How does a small protein grip a helical surface where greasy side chains lie among charged ones? It has to cover the hydrocarbon without stranding a charge away from water or a partner. That is the problem posed by our target, a bacterial rubrerythrin diiron-binding domain-containing protein.

The target sequence: MKEADIFEMLIEHELAVGHLYEALAQTVKEREHLWRALAEDEMRHAKWLRTLHEVTRASKCSWAGTRLRAQAIRTSISYVEKLIERAKRGGFTLLQALSVAGDLENALLERQFSKLKDSAPAEIRPLLTRLAEETERHQKLVSKALDSERRRDDQARGLTGSEEIHGGRNSAKGTESIIDDEAGRVA

The starting minibinder, 67 residues long: MDLEEEFRRAAERFQRIKDSGDHSKKELTDLIFEAIDVANEANDPELKKKVNPLLPDQLRFNAEFTQ

A model of the two together, with the target as the first chain:
Amino acid sequence: MKEADIFEMLIEHELAVGHLYEALAQTVKEREHLWRALAEDEMRHAKWLRTLHEVTRASKCSWAGTRLRAQAIRTSISYVEKLIERAKRGGFTLLQALSVAGDLENALLERQFSKLKDSAPAEIRPLLTRLAEETERHQKLVSKALDSERRRDDQARGLTGSEEIHGGRNSAKGTESIIDDEAGRVA
Amino acid sequence: MDLEEEFRRAAERFQRIKDSGDHSKKELTDLIFEAIDVANEANDPELKKKVNPLLPDQLRFNAEFTQ
Repeated sequence: MKEADIFEMLIEHELAVGHLYEALAQTVKEREHLWRALAEDEMRHAKWLRTLHEVTRASKCSWAGTRLRAQAIRTSISYVEKLIERAKRGGFTLLQALSVAGDLENALLERQFSKLKDSAPAEIRPLLTRLAEETERHQKLVSKALDSERRRDDQARGLTGSEEIHGGRNSAKGTESIIDDEAGRVA
Repeated sequence: MDLEEEFRRAAERFQRIKDSGDHSKKELTDLIFEAIDVANEANDPELKKKVNPLLPDQLRFNAEFTQ
């Protein structure tokens, strides 16, 4: 097994995500400060990885299943690169950008925390845990922004639509009652 | 602020809290990354090397293997 230096690939991944957020800061100006803050964090995470890679270099090659992990990381980088190109061309509305960023952060959290941690040497587990905590914080920031923008958009539509359609349908019978959808979902 | 002094204070705080025994793994990890942030801001290879003694034993390098 040779090869793939997982630290270098993780660094490349953080930089790619940072570049995505930089592109969104340029083309989705309505939340420019959010995008810039996220981009700065990703660059800071890349610097953490680089410094730790430099000071722990001799231990970098003990990952189990390195080929499969490297392939997964490369696939994620390729996906992010496609998002960068779309962002540069102005291909996202604000809601689309927030939704895509949220999906990306969720996917990173699931994969970084779950799959890399399981295959990683115990020596780097604290690093992976800290990166997962940062990804979780990013996910919460993006999710909060997305919820806020969806409510704002829904209010604009609801003011127009609900007054027009069924003003009196007040049967709160759970119309939306529907529900819950989580685990219990009933669903 | 003097970044070398800032690093030294973070490292001293880390060691004091670690020696106290009254800490969480998260608390120590946060201090490690604080020190890393300071060393990176200084862009100083010698401060970066001083990060190594703060790491958990599993991450530590022997100096002979450092590039």

Every structure and binding verdict here is a prediction from a modelled interface, not a measurement.

At the start, the binder's second helix lays Phe33 and Ile36 against the target's Trp48 and Leu52, while its Lys26, Asp30 and Asp37 form salt bridges with target Glu133, Arg130 and Arg44, respectively. The third helix and the following loop add further contacts. Each mutant is made from, and compared with, the best design so far: the incumbent.

## Mutant 1

Q: What is the predicted binding outcome of changing binder leucine 59 to valine and arginine 60 to lysine?

A: An improvement, so both replacements enter the incumbent. In the binder's loop, Leu59 rests against target Glu123, whereas the shorter valine has no lasting partner. Position 60 has none before or after. The contacts do not explain this gain.

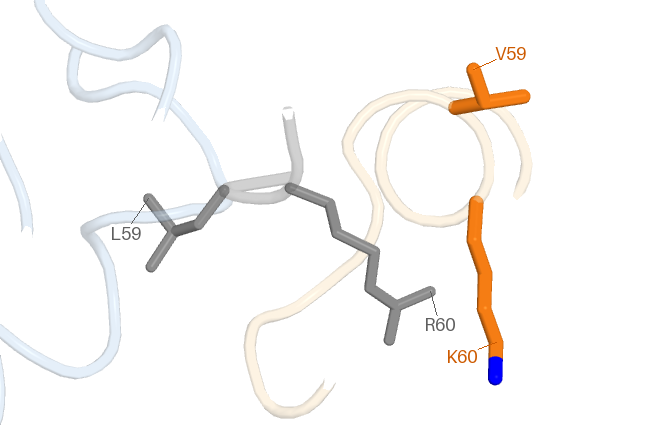
Leucine 59 to valine and arginine 60 to lysine, with the old binder laid onto the new pose: old side chains are gray, new ones orange, and target residues, elsewhere blue, are too distant to draw. In every panel, a dashed line is a polar contact in that particular model; the text follows the consensus of the predictions, so the two can differ.

## Mutant 2

Q: Does changing binder lysine 25 to aspartate and proline 56 to alanine favour or disfavour binding?

A: It disfavours predicted binding, and the incumbent stays. The binder's Pro56 sits against target Ala122 and Pro126; alanine gives that up, and the pose shifts. Position 25 holds no steady contact either way. Proline's ring may both fill space and stiffen the loop, though the charge reversal could also contribute.

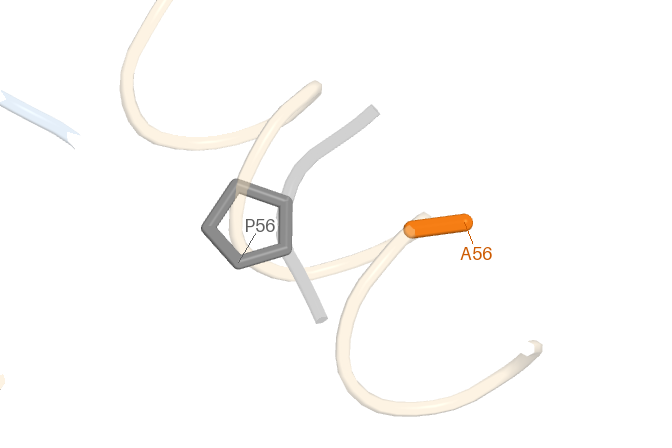
Proline 56 to alanine, with the old binder laid onto the new pose and no target residue near enough to draw.

## Mutant 3

Q: Which label fits binder lysine 26 to proline with aspartate 30 to glycine: beneficial, detrimental or neutral?

A: Detrimental, and severely so in the prediction. The side chains that pair with target Glu133 and Arg130 are gone, and no reliable pose emerges. Proline and glycine also tend to destabilise helices, so the binder's second helix may itself suffer.

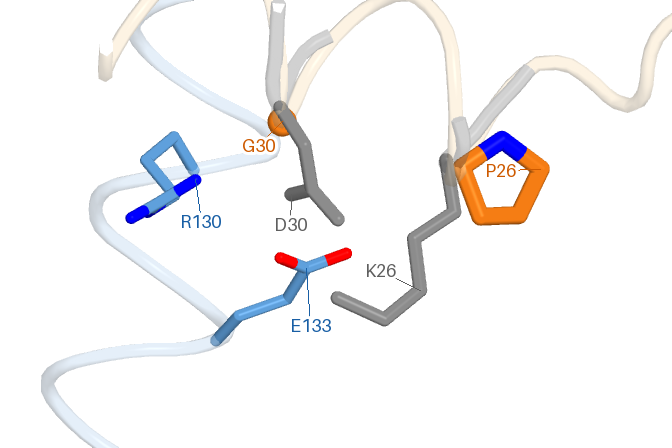
Lysine 26 to proline and aspartate 30 to glycine, laid onto the earlier pose beside target Arg130 and Glu133.

## Mutant 4

Q: How would you describe the impact of binder asparagine 52 to arginine with glutamine 58 to leucine?

A: Negative, the model predicts. The binder's Asn52 and Gln58 hydrogen-bond to the target backbone at Val55 and Ala122. Arginine instead pairs with target Glu54, while leucine finds no steady partner. The binder shifts, and its Lys26 loses the bridge to target Glu133. One new salt bridge apparently cannot repay what is lost.

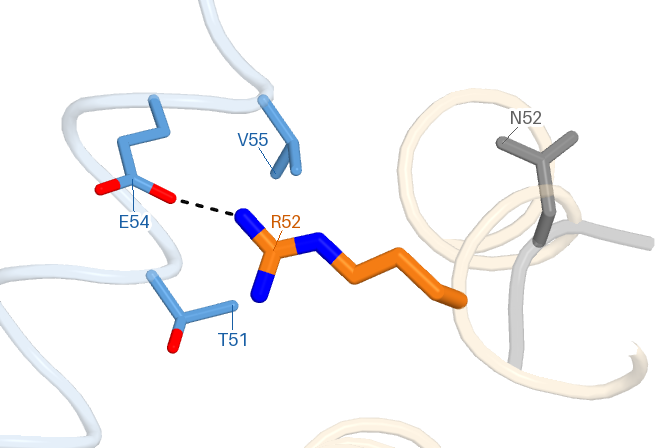
Asparagine 52 to arginine near target Thr51, Glu54 and Val55, with the old binder laid onto the new pose.

## Mutant 5

Q: What is your verdict on binder asparagine 52 to phenylalanine with leucine 55 to tyrosine: a help, a hindrance or neither?

A: A hindrance to predicted binding. Tyrosine keeps leucine's contact with target Leu52, reaches Glu123 and Pro126, and hydrogen-bonds to the Glu123 backbone. Phenylalanine, however, only grazes target Val55, where asparagine makes a hydrogen bond, and the pose moves. The lost bond or the added bulk may outweigh tyrosine's wider reach.

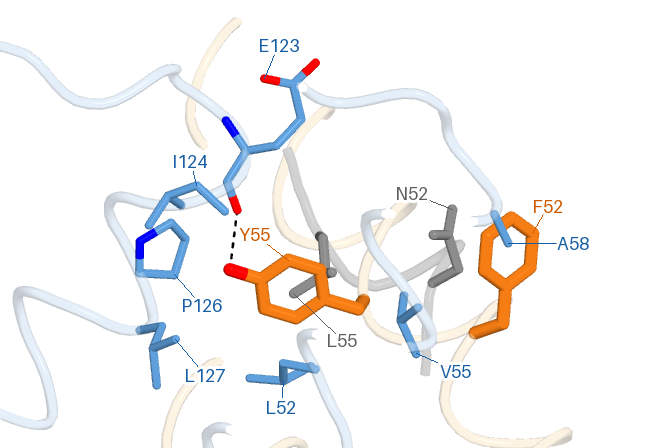
Leucine 55 to tyrosine and asparagine 52 to phenylalanine, among target residues including Leu52, Val55, Glu123 and Pro126.

## Mutant 6

Q: What binding outcome do you expect from binder lysine 25 to threonine with lysine 48 to leucine?

A: A large predicted reduction. In the incumbent, Lys48 of the third helix leans on target Thr51 and pairs with Glu54, while Lys25 has no steady partner. The mutant cannot be placed with confidence. Leucine offers hydrocarbon without lysine's charged tip, which may be part of the trouble.

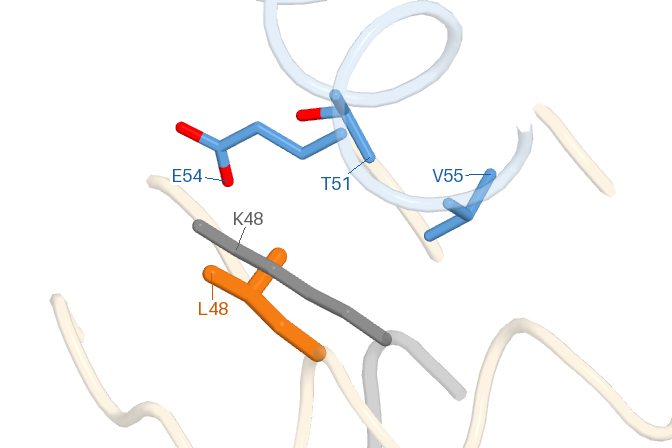
Lysine 48 to leucine beside target Thr51, Glu54 and Val55.

## Mutant 7

Q: Is binding favoured or disfavoured by binder lysine 26 to glutamate with glutamine 58 to asparagine?

A: Strongly disfavoured, by prediction, with no dependable pose. Glutamate puts a negative charge where lysine pairs with target Glu133, so repulsion is plausible. Asparagine, one carbon shorter than glutamine, may also fall short of the hydrogen bond to the target's Ala122 backbone.

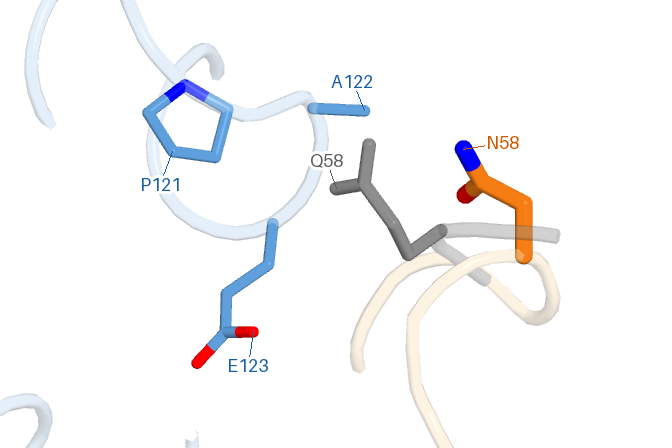
Glutamine 58 to asparagine beside target Pro121, Ala122 and Glu123.

## Mutant 8

Q: Is binder lysine 25 to glutamine with asparagine 52 to histidine beneficial, detrimental or neutral?

A: Beneficial in the model, and both replacements carry forward. Binder position 52 trades its hydrogen bond to the target's Val55 backbone for contact with Thr56 and a hydrogen bond to Glu123. Histidine's compact polar ring may suit this spot better than long arginine or nonpolar phenylalanine. Position 25 still has no lasting contact, but its contribution cannot be separated out.

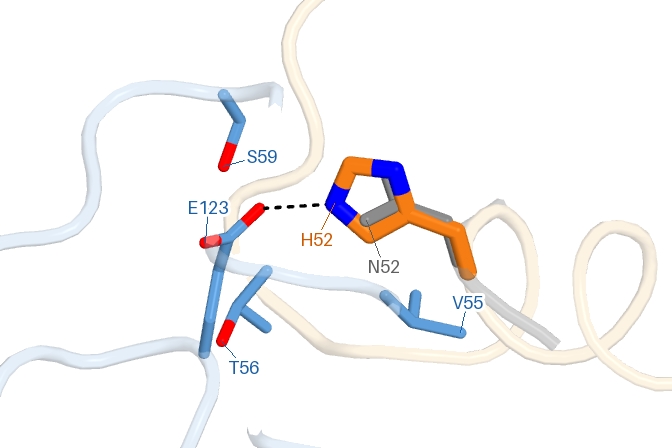
Asparagine 52 to histidine among target Val55, Thr56, Ser59 and Glu123.

## Mutant 9

Q: What impact would you expect from binder phenylalanine 33 to isoleucine, aspartate 37 to tryptophan and lysine 48 to leucine?

A: Strongly negative, as computed. The incumbent's Phe33 nestles among target Trp48, Leu52, Pro126, Leu127 and Arg130. Its Asp37 pairs with target Arg44 and hydrogen-bonds to Trp48, and its Lys48 meets target Thr51. With that ring and both charges replaced, no credible pose remains, and any of the three changes could be responsible.

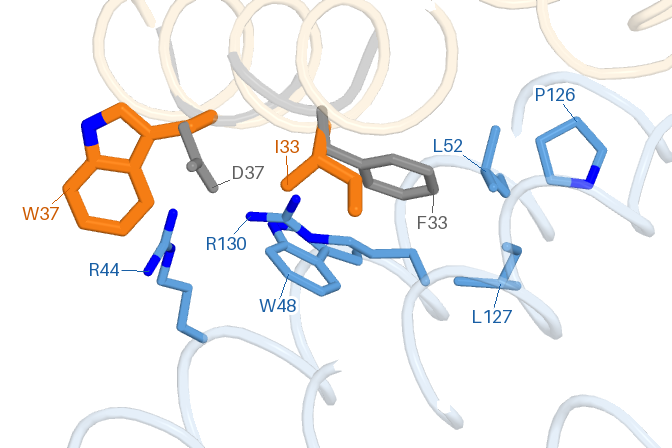
Phenylalanine 33 to isoleucine and aspartate 37 to tryptophan, laid onto the earlier pose by target Arg44, Trp48, Leu52, Pro126, Leu127 and Arg130.

## Mutant 10

Q: Is binder phenylalanine 33 to alanine with glutamine 58 to arginine a help, a hindrance or neither?

A: A major predicted hindrance, leaving the pose uncertain. Alanine's methyl group can hardly cover the patch around target Trp48 and Leu127 as phenylalanine does. The incumbent's Gln58 only brushes target Glu123, so the missing ring seems the likelier cause, although arginine may share the blame.

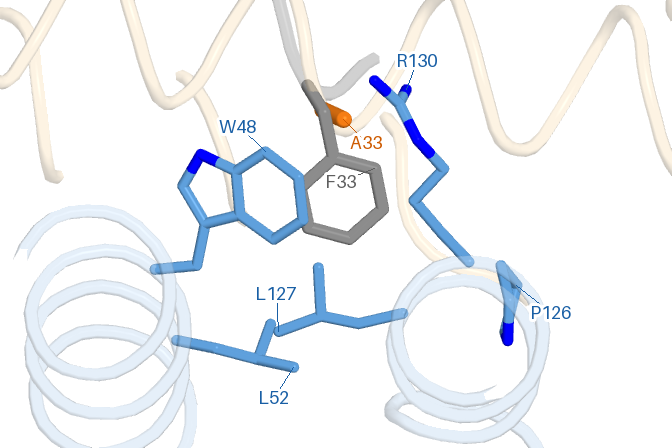
Phenylalanine 33 to alanine among target Trp48, Leu52, Pro126, Leu127 and Arg130.

## Mutant 11

Q: What is the binding outcome of binder lysine 48 to tyrosine, lysine 49 to tryptophan and leucine 55 to valine?

A: A steep predicted reduction. In the incumbent, Lys48 rests on target Thr51, Lys49 skims target Val55, and Leu55 lies against target Leu52 and Glu123. The mutant has no trustworthy placement. Two large rings may crowd the third helix, while valine may lack leucine's reach.

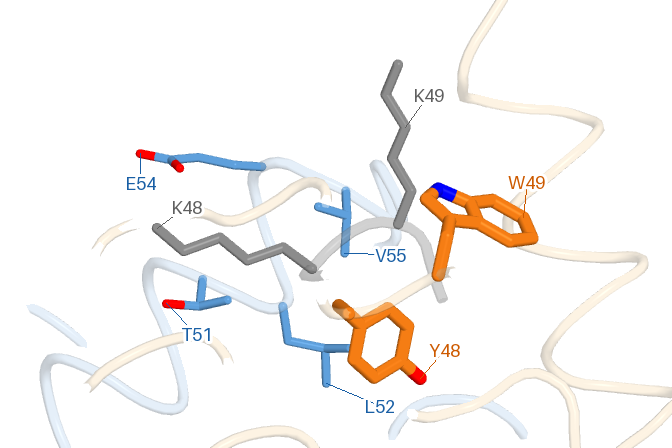
Lysine 48 to tyrosine and lysine 49 to tryptophan near target Thr51, Leu52, Glu54 and Val55.

## Mutant 12

Q: Does changing binder lysine 26 to arginine and aspartate 30 to glutamate favour or disfavour binding?

A: It disfavours modelled binding. In this incumbent, Lys26 lies near the like charge of target Arg130, and arginine instead pairs with target Glu133. But the binder's Asp30 forms a salt bridge with Arg130, which glutamate scarcely contacts. Both charges are preserved, so side-chain geometry probably matters too.

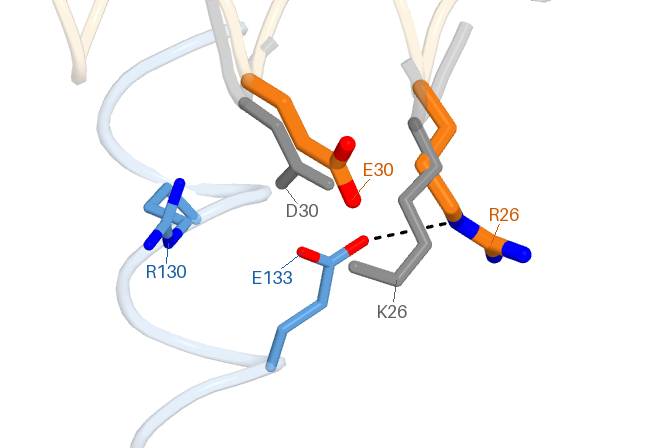
Lysine 26 to arginine and aspartate 30 to glutamate beside target Arg130 and Glu133.

## Mutant 13

Q: Beneficial, detrimental or neutral: which describes binder aspartate 30 to asparagine with leucine 55 to arginine?

A: Highly detrimental, the prediction says, and no convincing pose appears. Asparagine keeps roughly aspartate's shape but lacks the charge that pairs with target Arg130. Arginine brings a long, charged chain to where leucine meets target Leu52 and Glu123. Either could unsettle the interface.

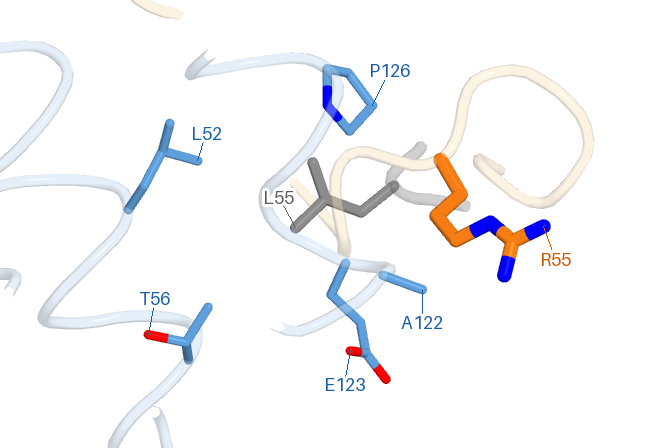
Leucine 55 to arginine near target Leu52, Thr56, Ala122, Glu123 and Pro126.

## Mutant 14

Q: How would you describe the impact of binder lysine 48 to tyrosine with glutamine 58 to histidine?

A: Very negative, by prediction. Rings replace the flexible chains that rest on target Thr51 and lightly touch target Glu123, and the model cannot settle on a pose. The rings may fit poorly, but such modest contacts do not explain so large a loss.

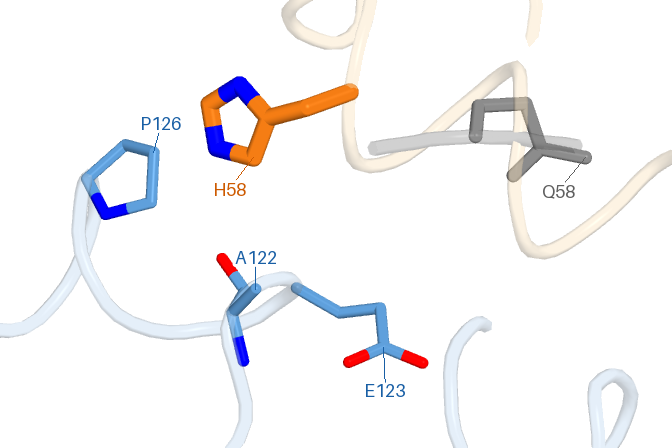
Glutamine 58 to histidine beside target Ala122, Glu123 and Pro126.

## Mutant 15

Q: Your verdict on binder leucine 55 to histidine with aspartate 57 to glutamate: help, hindrance or neither?

A: A large hindrance to expected binding, with no secure pose. The binder's Asp57 has no steady partner, whereas its Leu55 touches target Leu52 and Glu123. A polar ring may be a poor substitute for leucine, though either replacement could reshape the loop.

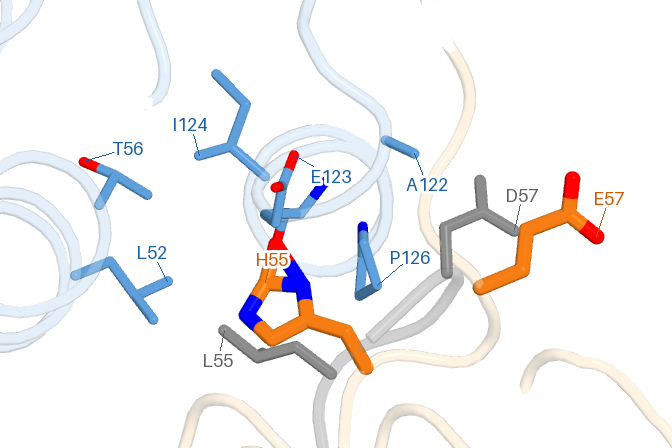
Leucine 55 to histidine and aspartate 57 to glutamate, near target residues including Leu52, Ala122, Glu123 and Pro126.

## Mutant 16

Q: What binding outcome follows from binder isoleucine 36 to leucine, glutamate 41 to aspartate and alanine 63 to glycine?

A: A predicted improvement, and all three replacements are kept. Leucine meets the same target residues as isoleucine: Trp48, Thr51 and Leu52. Binder positions 41 and 63 make no lasting contact before or after, and the binder's Phe33 and Leu55 lose touch with target Leu52. Leucine's branching may fit better, but the contacts do not account for the gain.

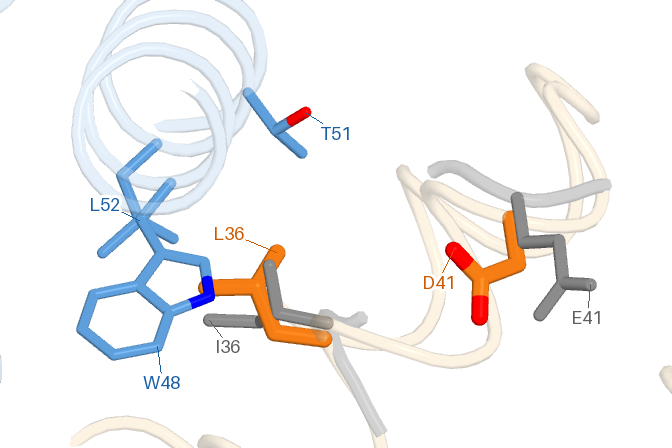
Isoleucine 36 to leucine and glutamate 41 to aspartate, with target Trp48, Thr51 and Leu52.

## What the target wants

The best design is mutant 16, which also carries the replacements of mutants 1 and 8. Its interface is modelled with confidence, and its predicted binding is far better than the starting design's.

Its sequence: MDLEEEFRRAAERFQRIKDSGDHSQKELTDLIFEALDVANDANDPELKKKVHPLLPDQVKFNGEFTQ

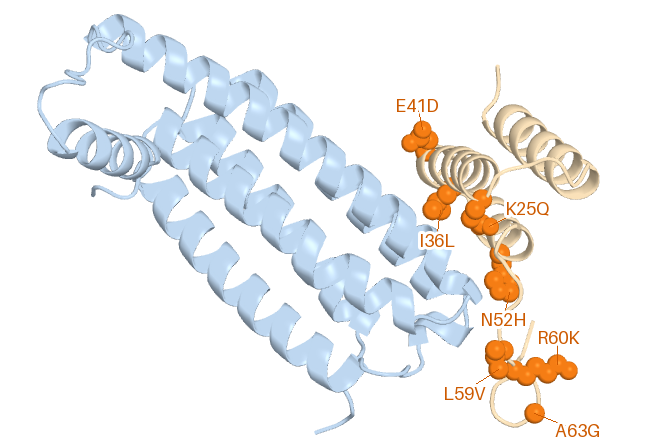
The whole final complex, with the target pale blue, the binder pale orange and side chains that differ from the start as orange spheres.

Because every mutant combines replacements, preferences at single positions are inferences. The predictions favour a hydrophobic centre on the binder's second helix: aromatic Phe33 against target Trp48, Pro126, Leu127 and Arg130, and aliphatic Leu36 against target Trp48, Thr51 and Leu52. Around it they favour matched polar groups, with binder Lys26 and Asp30 bridging to target Glu133 and Arg130, and binder Asp37 and Asn40 hydrogen-bonding to target Trp48 and Thr51.

Further along the binder, they favour flexible Lys48 on target Thr51 and a compact polar ring, His52, bonded to target Glu123. In the loop, aliphatic Leu55, rigid Pro56 and polar Gln58 together cover target Ala122, Glu123 and Pro126.

The predictions argue against shrinking the binder's Phe33, putting helix breakers in its second helix, removing or reversing its paired charges, and lengthening its Asp30. Every mutant that alters binder Lys48, Leu55 or Gln58 also fares worse, even when it gains a contact, so the predictions favour leaving those side chains in place.